User: The target is large ribosomal subunit protein uL30m from Penicillium subrubescens, and the binder is an antibody Fv.

Target: MSYFRVQLLRSAIGLPRRSTDVLKALGLKKRMGIVFHRVSPSVAGQIMKVKELVSVQEVDRALTQQEVRLERKPDPGYYVEKSGVAERAELSGQ

Starting design: VH: EVQLVESGGGLVQPDGSLRLSCAVSGYSGLSKALWNWIRQAPGKGLEWVASVFESSTAFYNPSVKGRITISRDDSKNTFYLQMNSLRAEDTAVYYCARATLIGGSITFDVWGQGTLVTVSS VL: DIQLTQSPSSLSASVGDRVTITCRASQSVLKGGSNRLNWYQQKPGKAPKLLIYAASSLQSGVPSRFSGSGSGTDFTLTISSLQPEDFATYYCQQNGDDPWTFGQGTKVEIK

In silico complex, binder last:
Amino acid sequence: MSYFRVQLLRSAIGLPRRSTDVLKALGLKKRMGIVFHRVSPSVAGQIMKVKELVSVQEVDRALTQQEVRLERKPDPGYYVEKSGVAERAELSGQ
Amino acid sequence: EVQLVESGGGLVQPDGSLRLSCAVSGYSGLSKALWNWIRQAPGKGLEWVASVFESSTAFYNPSVKGRITISRDDSKNTFYLQMNSLRAEDTAVYYCARATLIGGSITFDVWGQGTLVTVSS
Amino acid sequence: DIQLTQSPSSLSASVGDRVTITCRASQSVLKGGSNRLNWYQQKPGKAPKLLIYAASSLQSGVPSRFSGSGSGTDFTLTISSLQPEDFATYYCQQNGDDPWTFGQGTKVEIK
Repeated sequence: MSYFRVQLLRSAIGLPRRSTDVLKALGLKKRMGIVFHRVSPSVAGQIMKVKELVSVQEVDRALTQQEVRLERKPDPGYYVEKSGVAERAELSGQ
Repeated sequence: EVQLVESGGGLVQPDGSLRLSCAVSGYSGLSKALWNWIRQAPGKGLEWVASVFESSTAFYNPSVKGRITISRDDSKNTFYLQMNSLRAEDTAVYYCARATLIGGSITFDVWGQGTLVTVSS
Repeated sequence: DIQLTQSPSSLSASVGDRVTITCRASQSVLKGGSNRLNWYQQKPGKAPKLLIYAASSLQSGVPSRFSGSGSGTDFTLTISSLQPEDFATYYCQQNGDDPWTFGQGTKVEIK
């Protein structure tokens, strides 16, 4: 079962209602907020409408809000994360 | 202004293969829309076949899954339908179409002229 | 799968007539506050053309004699005063659930 991991990259403030309604339907509220949706052509169409505002990854598992928060809170010090949640979840499940 | 032109249709034997192409012009790249194939058997209604999304994520009607592949080449502003193991029921006019979200509904707002695929025994 | 059933399958009408076509969905296509149902017109030998999106919204460039109504499972396309160029086959289409499906079509013929 695949999911779209969608992250809002830019603030929606000042955007027309046709865009903010789509972001709201996706569940994206805050800049850098992350949501998960099952992969489907209908969700893909919503994402395409706001493509310039979001980043999209296809991942194997939808994370809970708590898991997303833990992903964003690395150990003290500098941490660069590029591989995303699915890779970390896979390693933990091995 | 946006135009879609299909090519690659023709006569093919059962269990044969065929690749359809859809060239897109008058639009800035293939991004910002879903690109689709929709077919219509002679004297019959319309059937959605496949859609392609960015990063080559693809969606298929279950009726064609496993035999058909949709793909895109952004450098050529073209997307494709690879059809394998063709059967008589695959005989149809194949349209390519752009899908966009308008008013919360996904719509096919631009269509090509169609290309006929005939699978003869 | 959501099945769309159009009624009637065909009809004959004269220029100036009011024409009504219905589309019934096997399951609701109202999702997230939007009716995910569209109407298309197809003339012989031509690709379909979008008329109505989201049940009732008129596509740009489509004459105002076309209108759509309904919600959930029951939808209607109306042509208020039929014109010679309106003799065609009309299809409803849903994108409320996968796979996306079309109705079987309604052929409008000149009497």

How does this design sit on the target?

Expert: The structures and outcomes here all come from computer prediction, with nothing measured in a lab. Numbering is sequential along each chain, and binder residues are marked heavy or light.

The Fv centres on the target's helical stretch from P41 to K51. Heavy L34 rests on target A44 and G45, heavy F53 on F4, A44, I47 and M48, and heavy F59 on V39, S40, P41 and A44. Heavy L101 meets target V22, Q46 and K49, and heavy I106 covers S42 and G45. Heavy E54 forms a salt bridge with target K51, and heavy T57 a hydrogen bond with E58. Light D98 and W100 lie against target P41, while light W100 and the backbone of light N95 hydrogen-bond to S42.

User: Is light G96L a neutral change for binding?

Expert: No, it is predicted to be beneficial. The glycine in CDR-L3 has no lasting target contact, whereas the leucine hydrogen-bonds to target S42 through its backbone. Replacing a flexible glycine may steady the loop in a suitable shape. This mutant becomes the reference, the best design so far, on which new mutations are made.

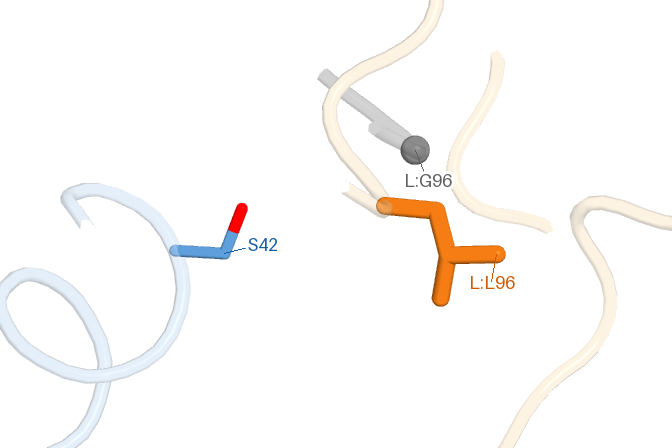
Light G96L is shown beside target S42, with the old side chain gray, the new one orange and target residues blue. Throughout, dashed lines are the polar contacts of just the one model drawn; some don't hold up in repeat predictions, and the text doesn't count them.

User: Relative to the reference, is the mutant with heavy F53Y and I106Y a tighter or a looser binder?

Expert: Looser, by prediction. The pose shifts, and heavy Y53 trades the phenylalanine's hydrophobic patch for packing against target G45 and a hydrogen bond to its backbone. Heavy Y106 touches target G45 as well as S42. Contacts appear at target F36, H37 and Q46, but heavy L34 and W48 lose their packing. Either tyrosine could be responsible.

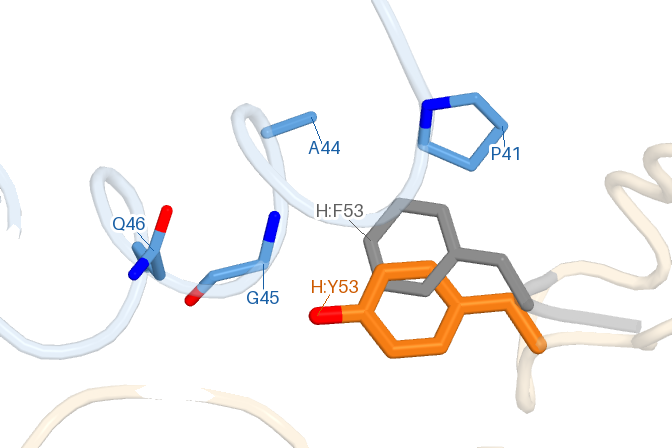
Heavy F53Y is shown with target P41, A44, G45 and Q46, the old binder laid onto the new pose.

User: Would the light N95M mutant bind better or worse than the reference?

Expert: Worse; predicted binding drops. The backbone hydrogen bond to target S42 survives, but heavy L34 loses target G45 and heavy L101 loses Q46. The longer side chain may disturb how the heavy chain settles.

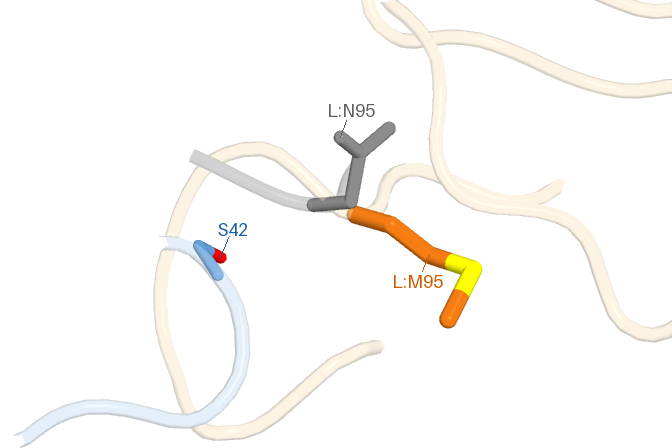
Light N95M is shown beside target S42.

User: Are heavy L34P and F53W together likely to harm binding?

Expert: Yes, the predicted harm is large. Both original residues lie against the target helix, sharing A44, and the mutant cannot be placed reliably. Proline may distort CDR-H1, or tryptophan may crowd the patch, but their effects cannot be separated.

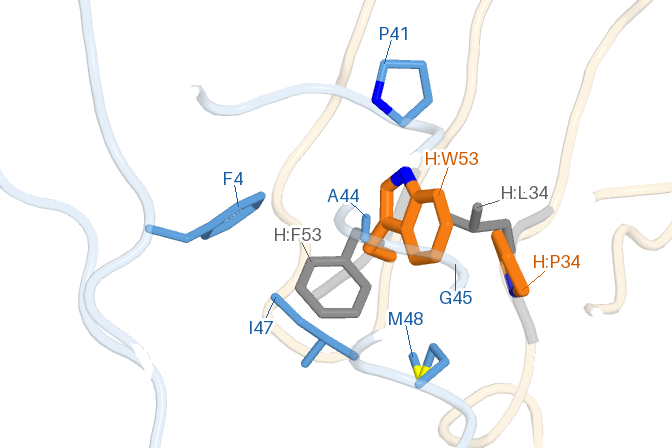
Heavy L34P and F53W are laid onto the earlier pose, with target F4, P41, A44, G45, I47 and M48.

User: What is the impact of heavy A33K with light N95S on binding strength?

Expert: Computed binding strength decreases. Heavy position 33 still only grazes target M48, and light S95 keeps the backbone hydrogen bond to S42, so the contacts do not explain the loss.

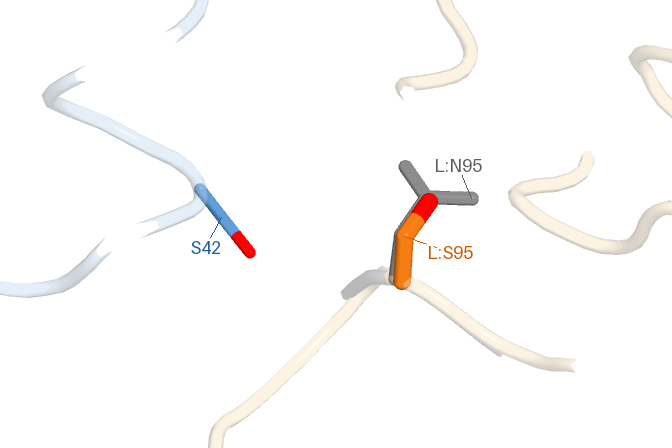
Light N95S is shown beside target S42.

User: What happens to affinity when heavy S31Q and L34Q are introduced?

Expert: Predicted affinity falls. Heavy Q31 loses the serine's faint contact with target M48 and K51. Heavy Q34 exchanges packing on target A44 and G45 for a hydrogen bond to the backbone of P41. Heavy F53 gains target P41 but loses F4, and heavy T57 loses its bond to E58. A polar amide may be a poor substitute for leucine on this nonpolar surface, though neither mutation is isolated.

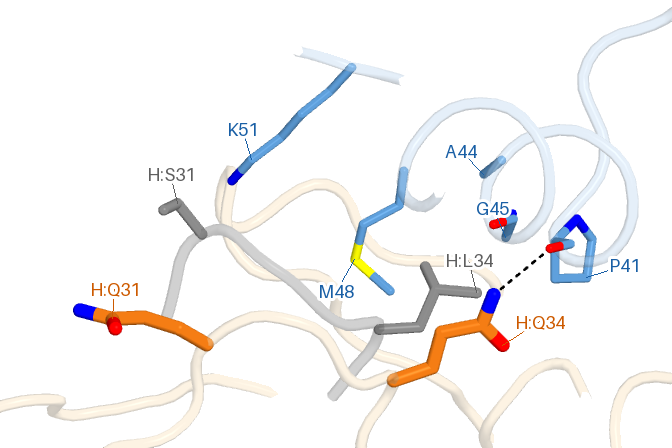
Heavy S31Q and L34Q are shown with target P41, A44, G45, M48 and K51.

User: Is the combination of heavy I106V and T107V neutral for binding?

Expert: Yes, it is predicted to be about neutral, so the reference stays. Heavy I106 rests on target S42, while the shorter valine only brushes S42 and G45, and heavy L34 loses G45. Heavy position 107 has no stable contact either way. Slightly thinner packing here seems tolerable.

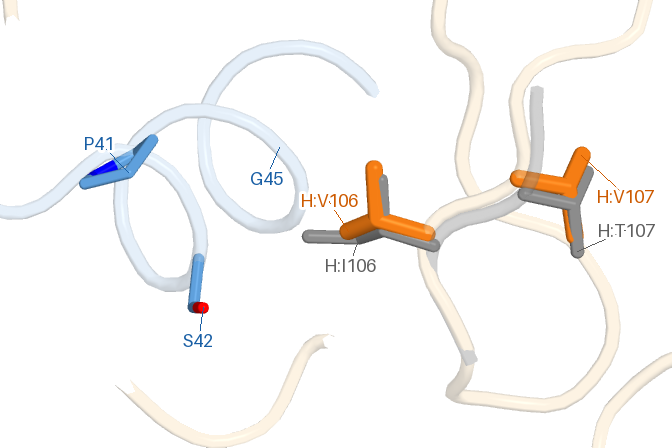
Heavy I106V and T107V are shown with target P41, S42 and G45.

User: Do heavy K32G and light G32D make a tighter or a looser binder?

Expert: A tighter one, as modelled. Light D32 reaches target A25, where the glycine has no lasting contact. Heavy G32 grazes target K51 as well as M48, and heavy S31 gains a hydrogen bond to K51, although heavy L34 loses G45. Removing a positive charge near a target lysine may help, but the credit belongs to the pair. Both mutations enter the reference.

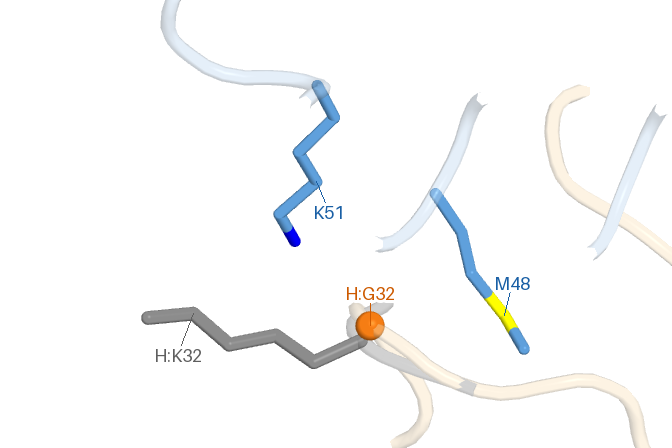
Heavy K32G is shown with target M48 and K51.

User: Does a mutant with heavy A99K and light D32R bind better or worse?

Expert: Much worse, according to the prediction. In the reference, heavy A99 skims target M48 and light D32 rests on A25, while the mutant has no dependable pose. Both mutations bring long, positive side chains toward a site already rich in lysine and arginine, so repulsion or crowding is plausible.

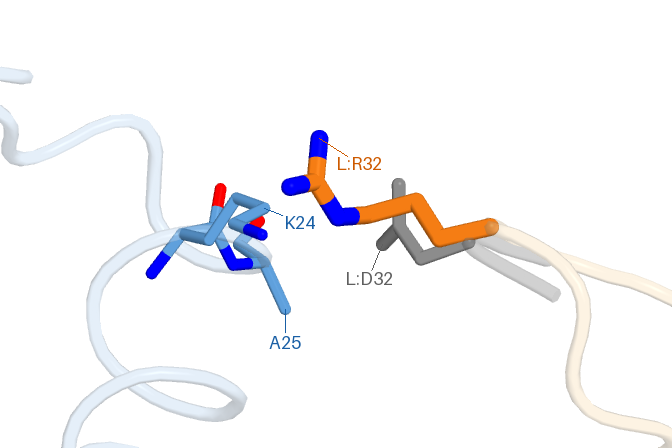
Light D32R is laid onto the earlier pose, with target K24 and A25.

User: Is heavy T100S with light D98A likely to be harmful?

Expert: Yes, binding is expected to suffer greatly. Light D98 forms a salt bridge with target R38 in the reference. Alanine keeps the packing on target P41 but loses that bridge, and the one from light D97 to R38 goes too. Heavy S100 gives up only a glancing contact with target M48, so the lost charge pairs are the likelier cause, though this is unproven.

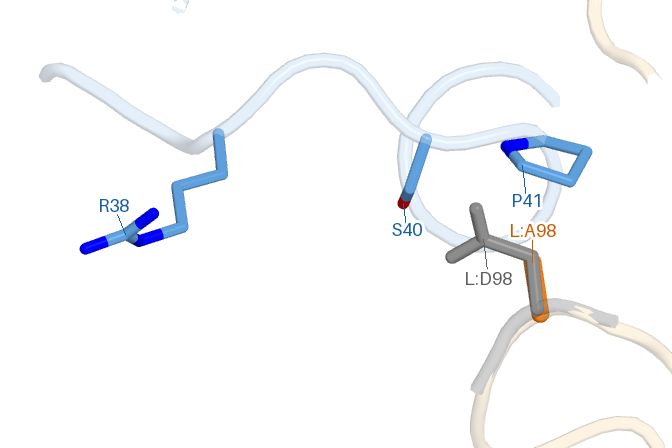
Light D98A is shown with target R38, S40 and P41.

User: How do heavy G32D and F59I affect binding strength?

Expert: Predicted binding strength decreases sharply, and the mutant's placement is uncertain. Heavy G32 hardly meets target M48 and K51, whereas the ring of heavy F59 spans V39, S40, P41 and A44. Isoleucine may fail to cover that surface, though the aspartate could also contribute.

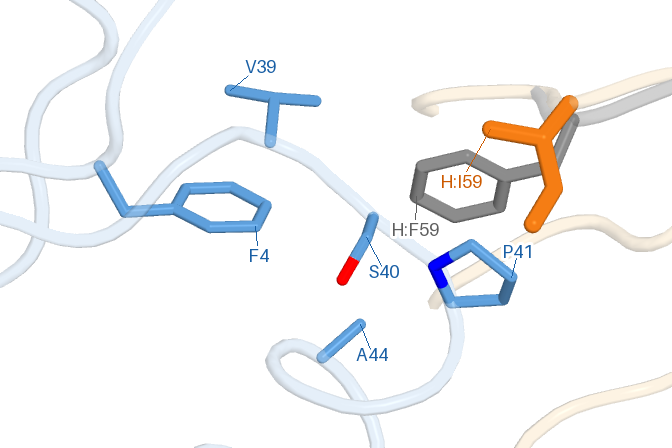
Heavy F59I is laid onto the earlier pose, with target F4, V39, S40, P41 and A44.

User: What happens to affinity with heavy G29S?

Expert: Computed affinity holds steady. Neither glycine nor serine makes a lasting target contact from this part of CDR-H1, and the reference is unchanged.

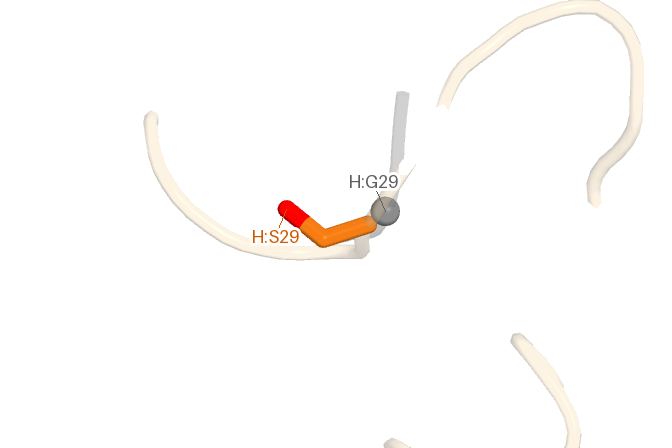
Heavy G29S is shown with no target residue close enough to draw.

User: Is heavy L34F neutral as far as binding goes?

Expert: No, it is predicted to be strongly detrimental. The leucine sits against target A44 and M48 in this reference, and phenylalanine leaves no reliable pose. This single mutation suggests that being hydrophobic is not enough here, and that a rigid ring fits poorly against the helix.

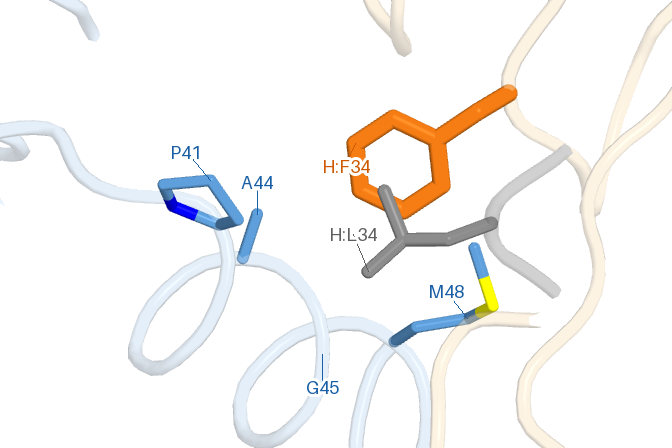
Heavy L34F is shown with target P41, A44, G45 and M48.

User: Is the mutant with heavy S31D and I106V tighter or looser than the reference?

Expert: Neither; modelled affinity roughly matches the reference, which stays. Heavy D31 turns the hydrogen bond with target K51 into a salt bridge, while heavy V106 retains only slight contact with S42 and G45. The effects may cancel, or both may be small.

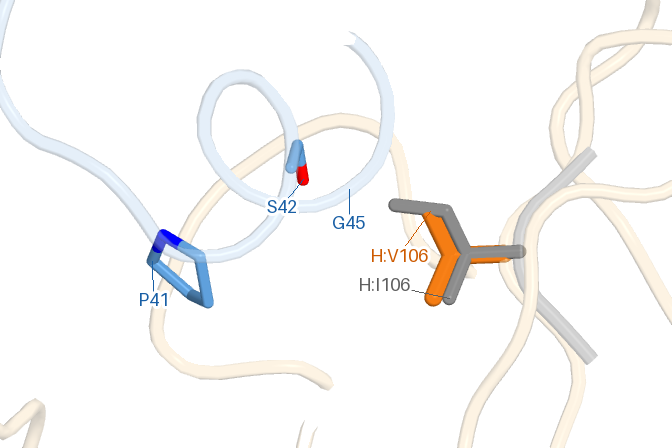
Heavy I106V is shown with target P41, S42 and G45.

User: Would heavy S56G with T107I bind better or worse?

Expert: Better; predicted binding improves, and this mutant becomes the reference. Neither position holds a steady target contact before or after. Nearby, heavy S55 gains a hydrogen bond to target E58 and heavy T57 packs against it, while heavy I106 loses G45. Glycine may let CDR-H2 bend toward the target, but the isoleucine could also act indirectly.

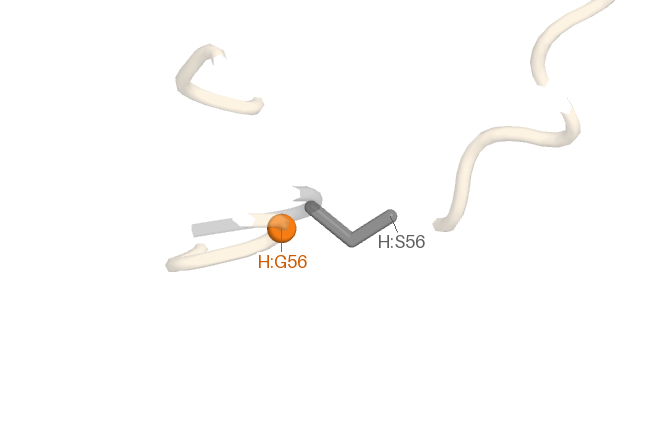
Heavy S56G is shown with no target residue close enough to draw.

User: On this reference, is heavy G29S likely to be harmful?

Expert: No, it is again predicted to be neutral. The position makes no stable target contact with either residue, and the mutation is not kept.

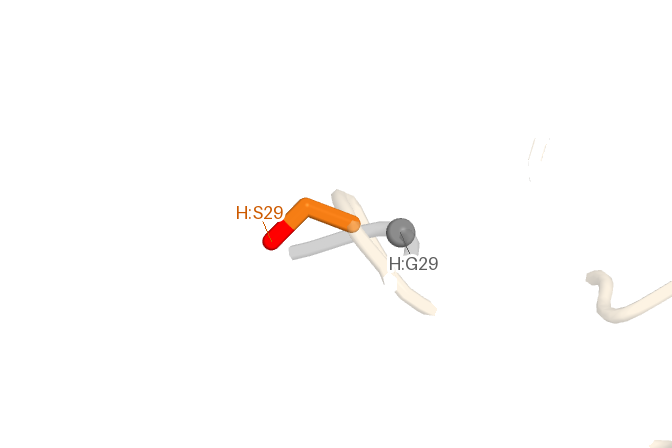
Heavy G29S is shown without target residues, as none lies near enough.

User: What is the impact of heavy G32Y on binding strength?

Expert: Computed binding strength is essentially unaffected, so the glycine stays. Tyrosine packs against target K51, which glycine only grazes. Heavy L34 gains packing on target P41 and heavy E54 on K51, but heavy S31 loses its hydrogen bond to K51, perhaps offsetting those gains.

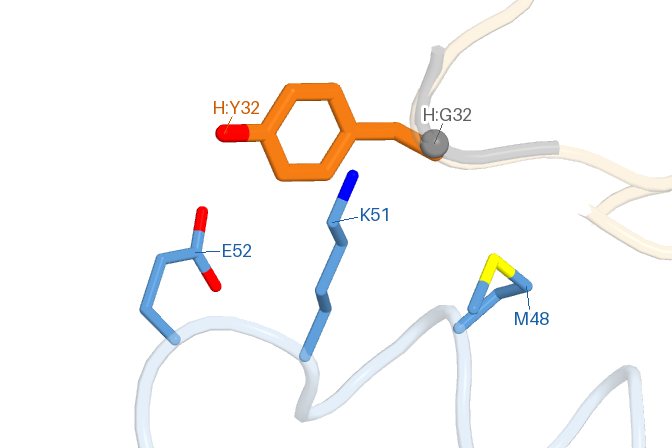
Heavy G32Y is shown with target M48, K51 and E52.

User: What happens to affinity when heavy F59T and light D97V are introduced?

Expert: Predicted affinity falls steeply, and no trustworthy pose remains. The mutant removes both the ring covering target V39, S40, P41 and A44 and an aspartate paired with target R38. Either loss, or both, could account for the fall.

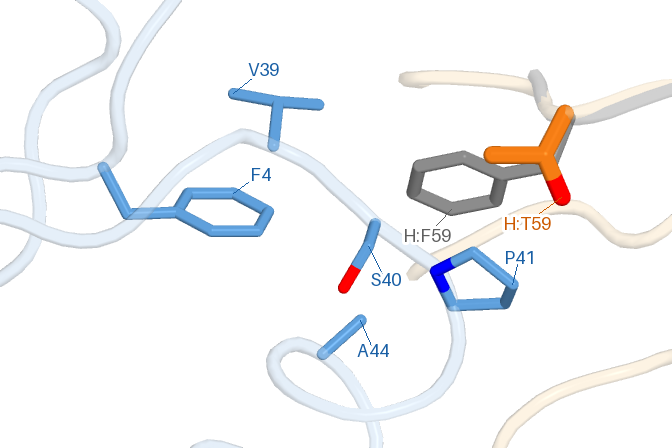
Heavy F59T is laid onto the earlier pose, with target F4, V39, S40, P41 and A44.

User: Which design is best overall?

Expert: It carries heavy K32G, S56G and T107I with light G32D and G96L. It is predicted to bind far better than the start, with a confidently modelled interface.

Final design: VH: EVQLVESGGGLVQPDGSLRLSCAVSGYSGLSGALWNWIRQAPGKGLEWVASVFESGTAFYNPSVKGRITISRDDSKNTFYLQMNSLRAEDTAVYYCARATLIGGSIIFDVWGQGTLVTVSS VL: DIQLTQSPSSLSASVGDRVTITCRASQSVLKDGSNRLNWYQQKPGKAPKLLIYAASSLQSGVPSRFSGSGSGTDFTLTISSLQPEDFATYYCQQNLDDPWTFGQGTKVEIK

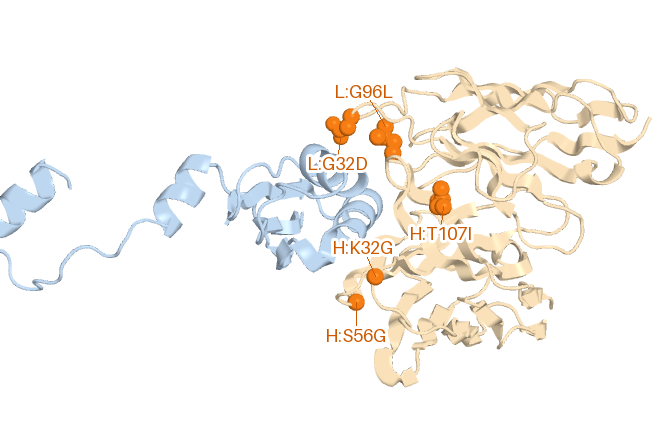
The whole final complex is shown with the target pale blue, the binder pale orange and side chains that differ from the start as orange spheres.

User: What does this target want from a binder?

Expert: The predictions favor closely fitted hydrophobic side chains over target P41, A44, G45 and M48, namely leucine at heavy 34 and phenylalanine at heavy 53 and 59. Every mutant altering them fares worse, although only heavy L34F is tested alone. Heavy L101 and light W100 also supply contacts but are never varied.

Around that core, they favor light D97 and D98 pairing with target R38, backbone hydrogen bonds from light N95 and L96 to S42, heavy S31 and E54 engaging K51, and the hydroxyls of heavy S55 and T57 at E58. The gains come from positions with little or no initial contact, possibly through loop shape and charge.

Heavy G29S, G32Y and I106V appear tolerated. The predictions argue against enlarging the core residues or making them polar, replacing light N95, adding positive charge near the interface, and removing the aspartates that face target R38.